The target was a bacterial aromatic ring hydroxylase: MVKKEDVMAKLKEVIDPEIGFSIVDLGLIYNVDIQNQGKKIVVDMTLTVKGCPLQYALTNMAKQKVEELEGVEEAVINLVWDPPWNPSMISDELKKRFGYATEDGK

The starting binder was an antibody Fv with heavy and light variable domains: VH: EVKLVESGGGLVQPGGSLSLSCAASGFTFSNLFMTWVRQPPGKALEWLALIRNKENNETTEYSASVKGRFTISRDNSQSILYLQMNALRAEDSATYYCTRFTILVFGLDYWGQGTTLTVSS VL: DIQMTQSPASLSVSVGETVTITCRATKNVSNLLAWYQQKQGRSPQLLVYAASSLADGVPSRFSGSGSGTQFSLRINSLQSEDFGNYYCQHTLIRNSTFGGGTKLEIK

Computed backbone of the complex, before any changes:
């Protein structure tokens, strides 16, 4: 049975070609909904710029990657724009990697 | 603390070449994108070039004004950013700034103090 | 290429006044718009990123707004240290450009 973590791992393989980081690490995945006992996956996804010419390429790659998961028959990628993306949505992993110029205080 | 220190500016004849360098410290250089920006005396800032980080294979972007004449490069082991400038013209006379681009803000968050290039005969 | 048109080119104002500087892009840049302050003889410093977020250490009298093609920087209750040049920049990674700048002078 496919899990949300499996879907996110596949989506992490999808790289924004302009920025060079995964759509997961950029915080572009707003929601993952697993339906029909894992056979259908619905992903709410955004982009850094609305109306970007690359939007079809990115959504198609996301769809294809999720559909590689065993047991998944269909992935639906919904482009959503609310809330608008901003850099604060970038993953904690990337924030830690780029946001600390000093020794880790945690 | 983040520090960026440019060097290599000077006086060059038209058609000449010059290489600028920028020593970086206070952050993991190989993780950040780096940018060159210039400013002619009394004029506006002009974005010139960007080089992506090591993970993104250090791919580059150039403004139309310098593409084909300037080459941005980096040495991640020494934390040095370079700008090779060829076929220099009088309009290339400017202060050149090394600056850091971070996707955390999508902006140029740290700037060096600049190095000055003068192209004249 | 996306061009940034910044206005006004200069302002002469007194301490305590409120000013607004505008920036217009020829194409949609979403919220990927930064503002920089450059004092005379100094390097630029990041003021605002993502159209409306203040960089660390920037006083709350600065605020950015806008999205798409039209953006503003507002400075409330101007202080003597705020005089200098201001630049907008769209921060798309390819072919980024700056506005022409706004010189903010003491009246």

The site combined a target loop spanning Pro17 to Phe21, another at Thr48 to Lys50, and a partly helical stretch from Trp85 to Tyr100. Heavy CDR3 lay against hydrophobic target residues, including Ile19, Phe21, Trp85 and Phe98, while the light chain reached target Glu18, Thr48 and Val49. Numbering is sequential along each chain, not by an antibody scheme. All structures and binding changes here were computed, and none was measured. Each variant was compared with the reference, the best design so far.

## Variant 1: light 28

Light p.Asn28Glu replaced an asparagine that only grazed target Val49 and Lys50. The edit was favored by the calculation and entered the reference. Glu28 settled against target Lys50, and light Leu32 gained contact with target Val49. A carboxylate plausibly suited the nearby positive charge, although no salt bridge was modelled.

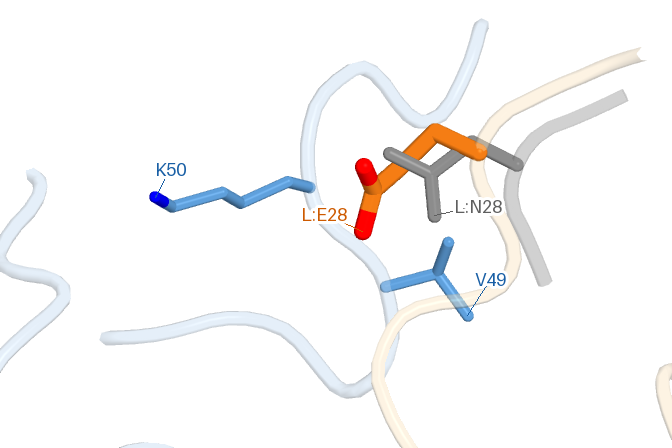
Light p.Asn28Glu beside target Val49 and Lys50, with the old side chain gray, the new one orange and target residues blue. The close-ups each come from a single predicted structure, whose polar contacts are dashed; only those that persist from model to model count as bonds in the text.

## Variant 2: heavy 33 and light 30

Heavy p.Phe33Ile / light p.Ser30Glu changed a ring resting on target Phe21 and a serine that touched target Val49 and hydrogen-bonded to the Lys50 backbone. The pair was computed to be strongly unfavorable and was dropped. Heavy Ile33 lost target Phe21, merely brushing Glu18 and Ile19. Light Glu30 kept the hydrogen bond, but light Glu28 and Leu32 lost their contacts. Either the missing ring or the disturbed light loop could have been responsible.

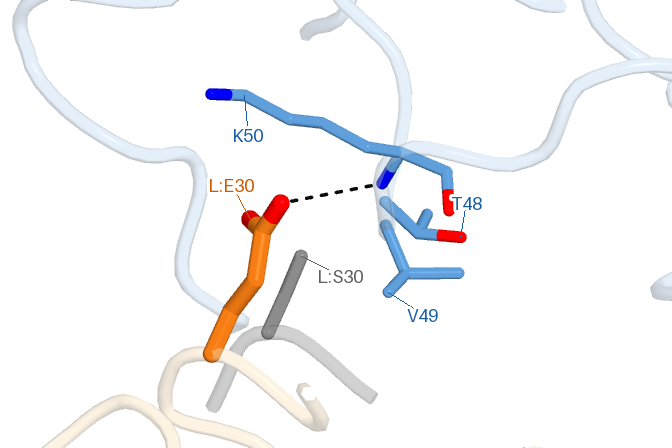
Light p.Ser30Glu with target Thr48, Val49 and Lys50.

## Variant 3: heavy 100

Heavy p.Arg100Met replaced an arginine in marginal contact with target Tyr100. The calculation was essentially indifferent, and the reference stood. Heavy Met100, Thr102 and Tyr110 all met that tyrosine, yet the added contact brought no clear predicted benefit.

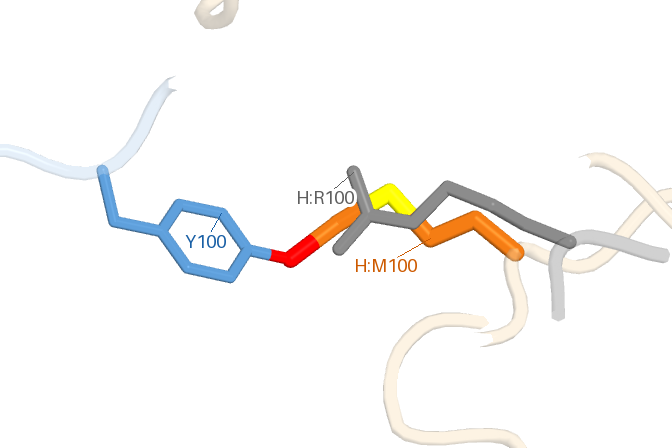
Heavy p.Arg100Met with target Tyr100.

## Variant 4: heavy 52 and 106

Heavy p.Arg52Ser / p.Phe106Met replaced an arginine hydrogen-bonded to the target Glu18 backbone and a phenylalanine lying among target Ile19, Trp85 and Pro87. The calculation strongly disfavored the variant, which was discarded. It could not be placed reliably on the target, so its contacts were unknown. Serine's short reach or the loss of a rigid ring may have mattered, but the effects were not separated.

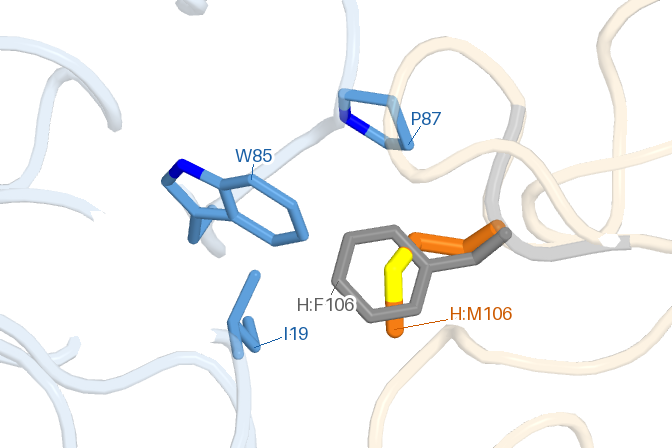
Heavy p.Phe106Met with target Ile19, Trp85 and Pro87.

## Variant 5: light 32

Light p.Leu32Arg put a charged residue where leucine had touched target Val49. This was computed to be favorable and was carried forward alongside light Glu28. Arg32 formed a salt bridge with target Glu18 and a hydrogen bond to Thr48. The light Ile93 backbone also gained a hydrogen bond to target Glu18, as did light Arg94 to the target Pro17 backbone. Arginine's length and branched, positive tip probably allowed it to link the two target loops.

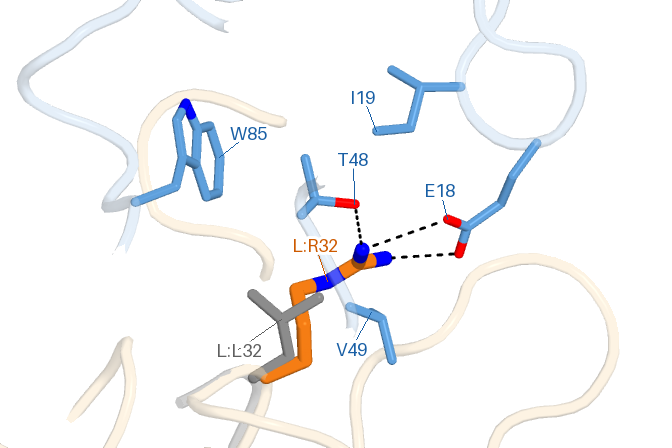
Light p.Leu32Arg with target Glu18, Thr48 and Val49.

## Variant 6: light 28

Light p.Glu28Asn restored the original residue in place of the glutamate lying against target Lys50. The reversion was disfavored by the calculation, so glutamate stayed. Asn28 again only skimmed target Val49 and Lys50, and heavy Asn31 lost contact with target Phe98. The predicted preference for glutamate thus held with either leucine or arginine at light 32, consistent with attraction to the lysine.

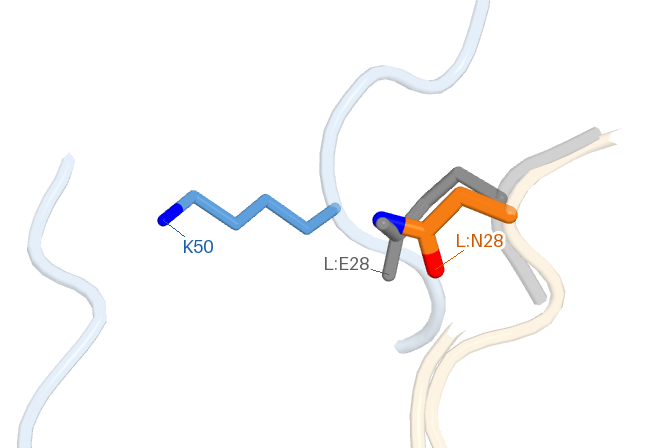
Light p.Glu28Asn with target Lys50.

## Variant 7: heavy 33 and light 93

Heavy p.Phe33Leu / light p.Ile93Lys altered the ring against target Phe21 and an isoleucine that touched target Glu18 and Ile19, its backbone hydrogen-bonded to Glu18. The computed result was strongly unfavorable, and neither edit was kept. No dependable model of the complex emerged. Losing the aromatic contact was a possible cause, as was placing a charge beside target Ile19.

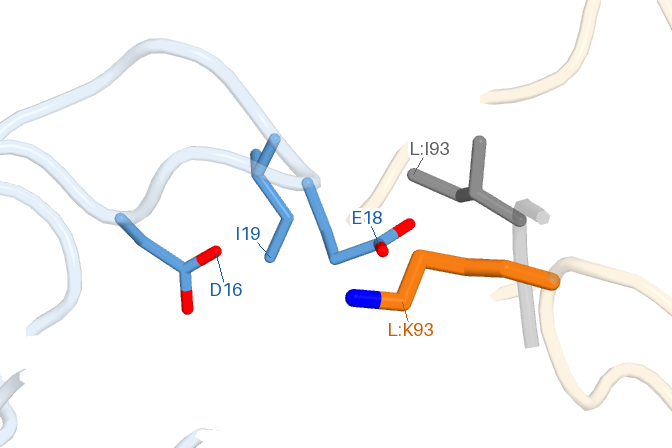
Light p.Ile93Lys with target Asp16, Glu18 and Ile19.

## Variant 8: heavy 103 and light 32

Heavy p.Ile103Gln / light p.Arg32Gly replaced an isoleucine nestled among target Phe21, Ile90, Leu94 and Phe98, and the arginine linking target Glu18 and Thr48. Strongly disfavored by the calculation, the pair was set aside. The binder's placement was uncertain. Glutamine would bring a polar amide into a hydrophobic patch, and glycine cannot form the salt bridge, so either could have contributed.

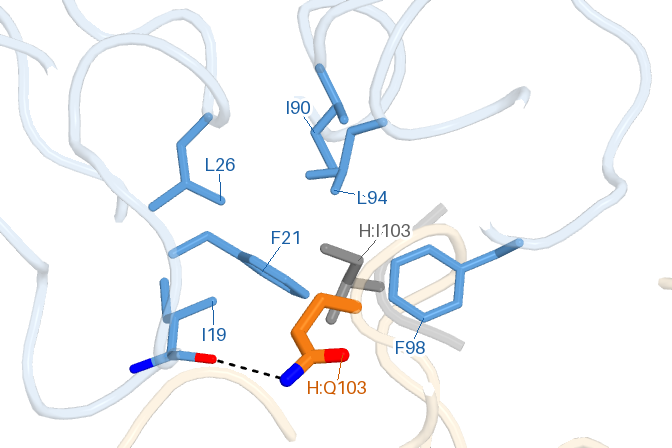
Heavy p.Ile103Gln with target Phe21, Ile90, Leu94 and Phe98.

## Variant 9: light 30

Light p.Ser30Arg exchanged the serine hydrogen-bonded to the target Lys50 backbone. The edit was computed to be highly unfavorable, and serine remained. Arg30 touched target Val49, Lys50 and Trp81 but lacked the hydrogen bond, and its charge may have opposed the lysine's. Glutamate here had kept that bond in another disfavored variant, so small size might also have mattered, although that variant carried a second edit.

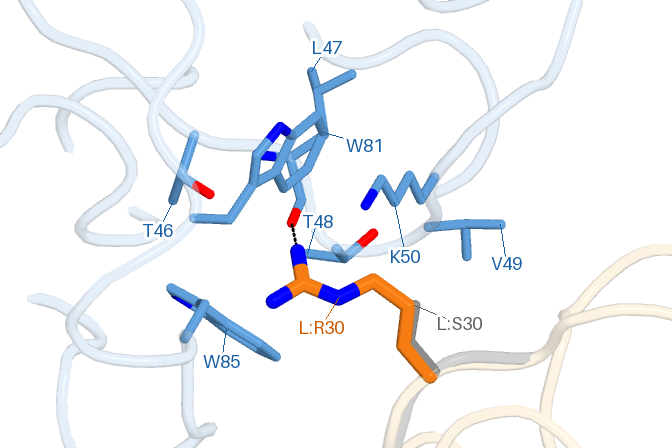
Light p.Ser30Arg with target Val49, Lys50 and Trp81.

## Variant 10: heavy 104 and light 93

Heavy p.Leu104Phe / light p.Ile93Leu changed a leucine touching target Ile90, Lys95, Phe98 and Tyr100, and the isoleucine beside target Glu18 and Ile19. The calculation favored the pair, and both joined the reference. Heavy Phe104 traded target Tyr100 for Leu94 while keeping the other contacts, and heavy Glu55 lost contact with target Phe21. Light Leu93 preserved the isoleucine's contacts, including the backbone hydrogen bond. The larger ring may have fitted the helical surface better, but neither edit was tested alone.

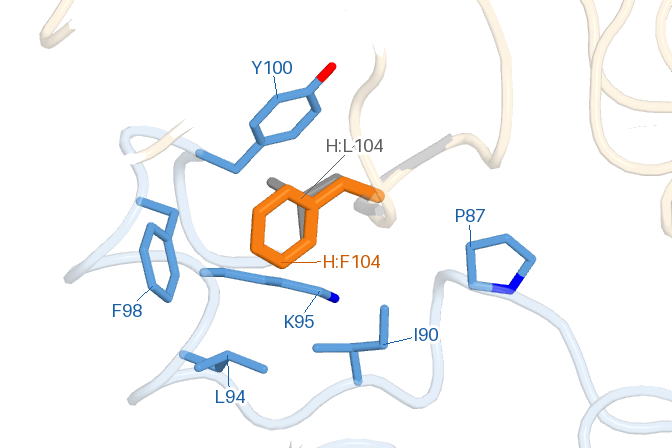
Heavy p.Leu104Phe with target Ile90, Leu94, Lys95 and Phe98.

## Variant 11: heavy 106

Heavy p.Phe106Tyr added a hydroxyl to the ring contacting target Ile19 and Trp85. It was strongly disfavored by the calculation and was not retained. Tyr106 touched target Trp85 and Pro87 but left Ile19. Light Arg32 lost its salt bridge, and light Glu28 and Ser30 lost their hold on target Lys50. New heavy-chain contacts with target Ile19 and Phe21 did not compensate. The hydroxyl probably fitted poorly in this hydrophobic spot and shifted the wider interface.

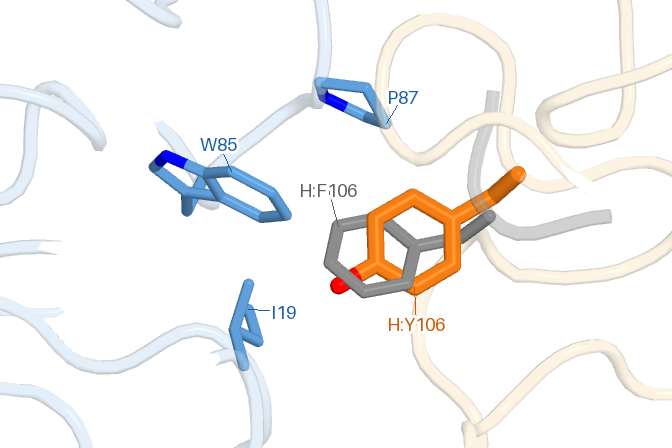
Heavy p.Phe106Tyr with target Ile19, Trp85 and Pro87.

## Variant 12: light 32

Light p.Arg32His replaced the arginine bonded to target Glu18 and Thr48. The change was computed to be very unfavorable, leaving the reference intact. His32 touched target Thr48 and Trp85 and hydrogen-bonded to the Thr48 backbone, but made no salt bridge. Light Arg94 paired with target Glu18 instead, while the hydrogen bonds from light Leu93 to Glu18 and light Arg94 to target Pro17 disappeared. Shorter and mostly neutral, histidine apparently could not support the same network.

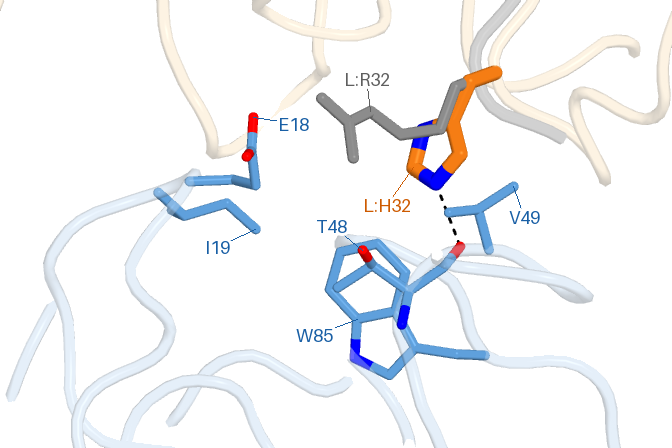
Light p.Arg32His with target Glu18, Thr48 and Trp85.

## Variant 13: heavy 56

Heavy p.Asn56Phe substituted a ring for the asparagine against target Gly20. The calculation disfavored it, and asparagine was kept. Phe56 still touched only that glycine, so the contacts did not explain the result.

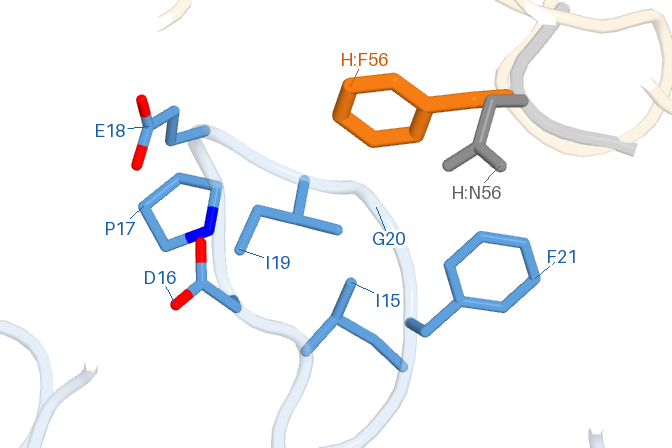
Heavy p.Asn56Phe with the target segment from Ile15 to Phe21, including Gly20.

## Variant 14: heavy 108 and light 95

Heavy p.Leu108Ile / light p.Asn95Ser changed residues with no persistent target contact. The variant was computed to be about neutral and was not adopted. Neither new residue engaged the target steadily. Elsewhere, heavy Ile103 gained contact with target Ile19 and heavy Glu55 lost its salt bridge to target Arg97, changes that may have offset each other.

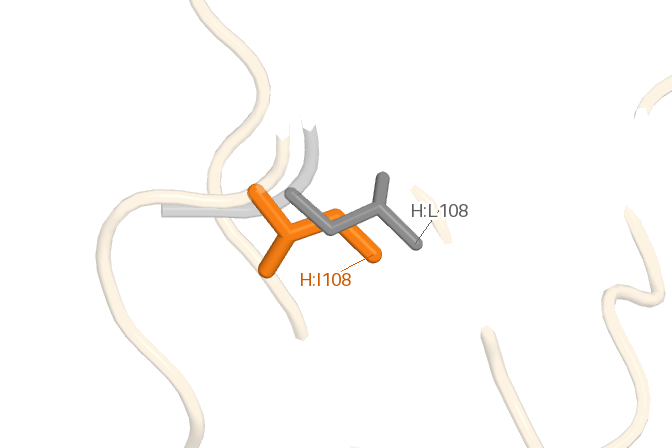
Heavy p.Leu108Ile, with no target residue near enough to be drawn.

## Variant 15: heavy 31

Heavy p.Asn31His replaced an asparagine that hydrogen-bonded to the target Arg97 backbone and touched Phe98. It was neither clearly favored nor disfavored by the calculation, and the reference stood. His31 reproduced both interactions, and heavy Ile103 gained contact with target Ile19. Histidine seemed able to do the same job as asparagine here.

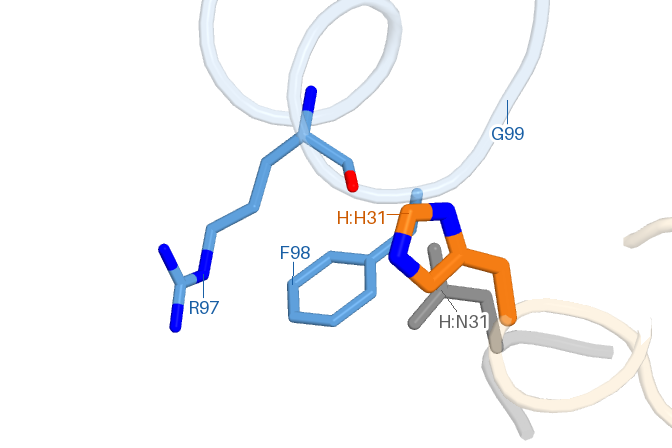
Heavy p.Asn31His with target Arg97, Phe98 and Gly99.

## The resulting design

The best design was variant 10, carrying heavy p.Leu104Phe and light p.Asn28Glu / p.Leu32Arg / p.Ile93Leu. The calculation strongly favored it over the start, and its interface was modelled with confidence.

Its sequence was: VH: EVKLVESGGGLVQPGGSLSLSCAASGFTFSNLFMTWVRQPPGKALEWLALIRNKENNETTEYSASVKGRFTISRDNSQSILYLQMNALRAEDSATYYCTRFTIFVFGLDYWGQGTTLTVSS VL: DIQMTQSPASLSVSVGETVTITCRATKEVSNRLAWYQQKQGRSPQLLVYAASSLADGVPSRFSGSGSGTQFSLRINSLQSEDFGNYYCQHTLLRNSTFGGGTKLEIK

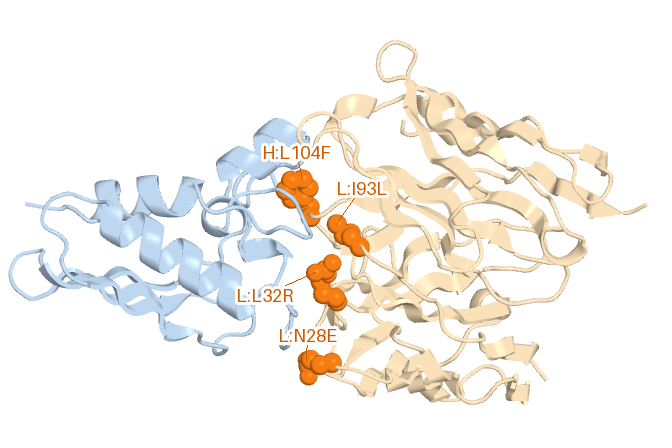
The whole final complex, with the target pale blue, the binder pale orange and side chains that differ from the start as orange spheres.

Against this target, the predictions favored a hydrophobic heavy CDR3 beside a polar light-chain network. Heavy Ile103, Phe104 and Phe106 covered target Ile19, Phe21, Trp85 and the helical surface around Leu94 and Phe98. Heavy Phe33 and light Leu93 added nonpolar contact, and heavy Arg52 held the target Glu18 backbone. Apart from heavy 106, these positions were tested only in paired edits, so their individual preferences remained tentative. Single edits gave clearer support to arginine at light 32 between target Glu18 and Thr48, glutamate at light 28 beside target Lys50, a small hydrogen-bonding serine at light 30, and phenylalanine at heavy 106.

The predictions argued against tyrosine at heavy 106, phenylalanine at heavy 56, histidine at light 32 and arginine at light 30. Less directly, they argued against removing the ring at heavy 33 or putting polar side chains at heavy 103 or light 93. Extra contacts alone did not ensure better predicted binding, and the calculation favored keeping the hydrophobic patch covered and the network around target Glu18 intact.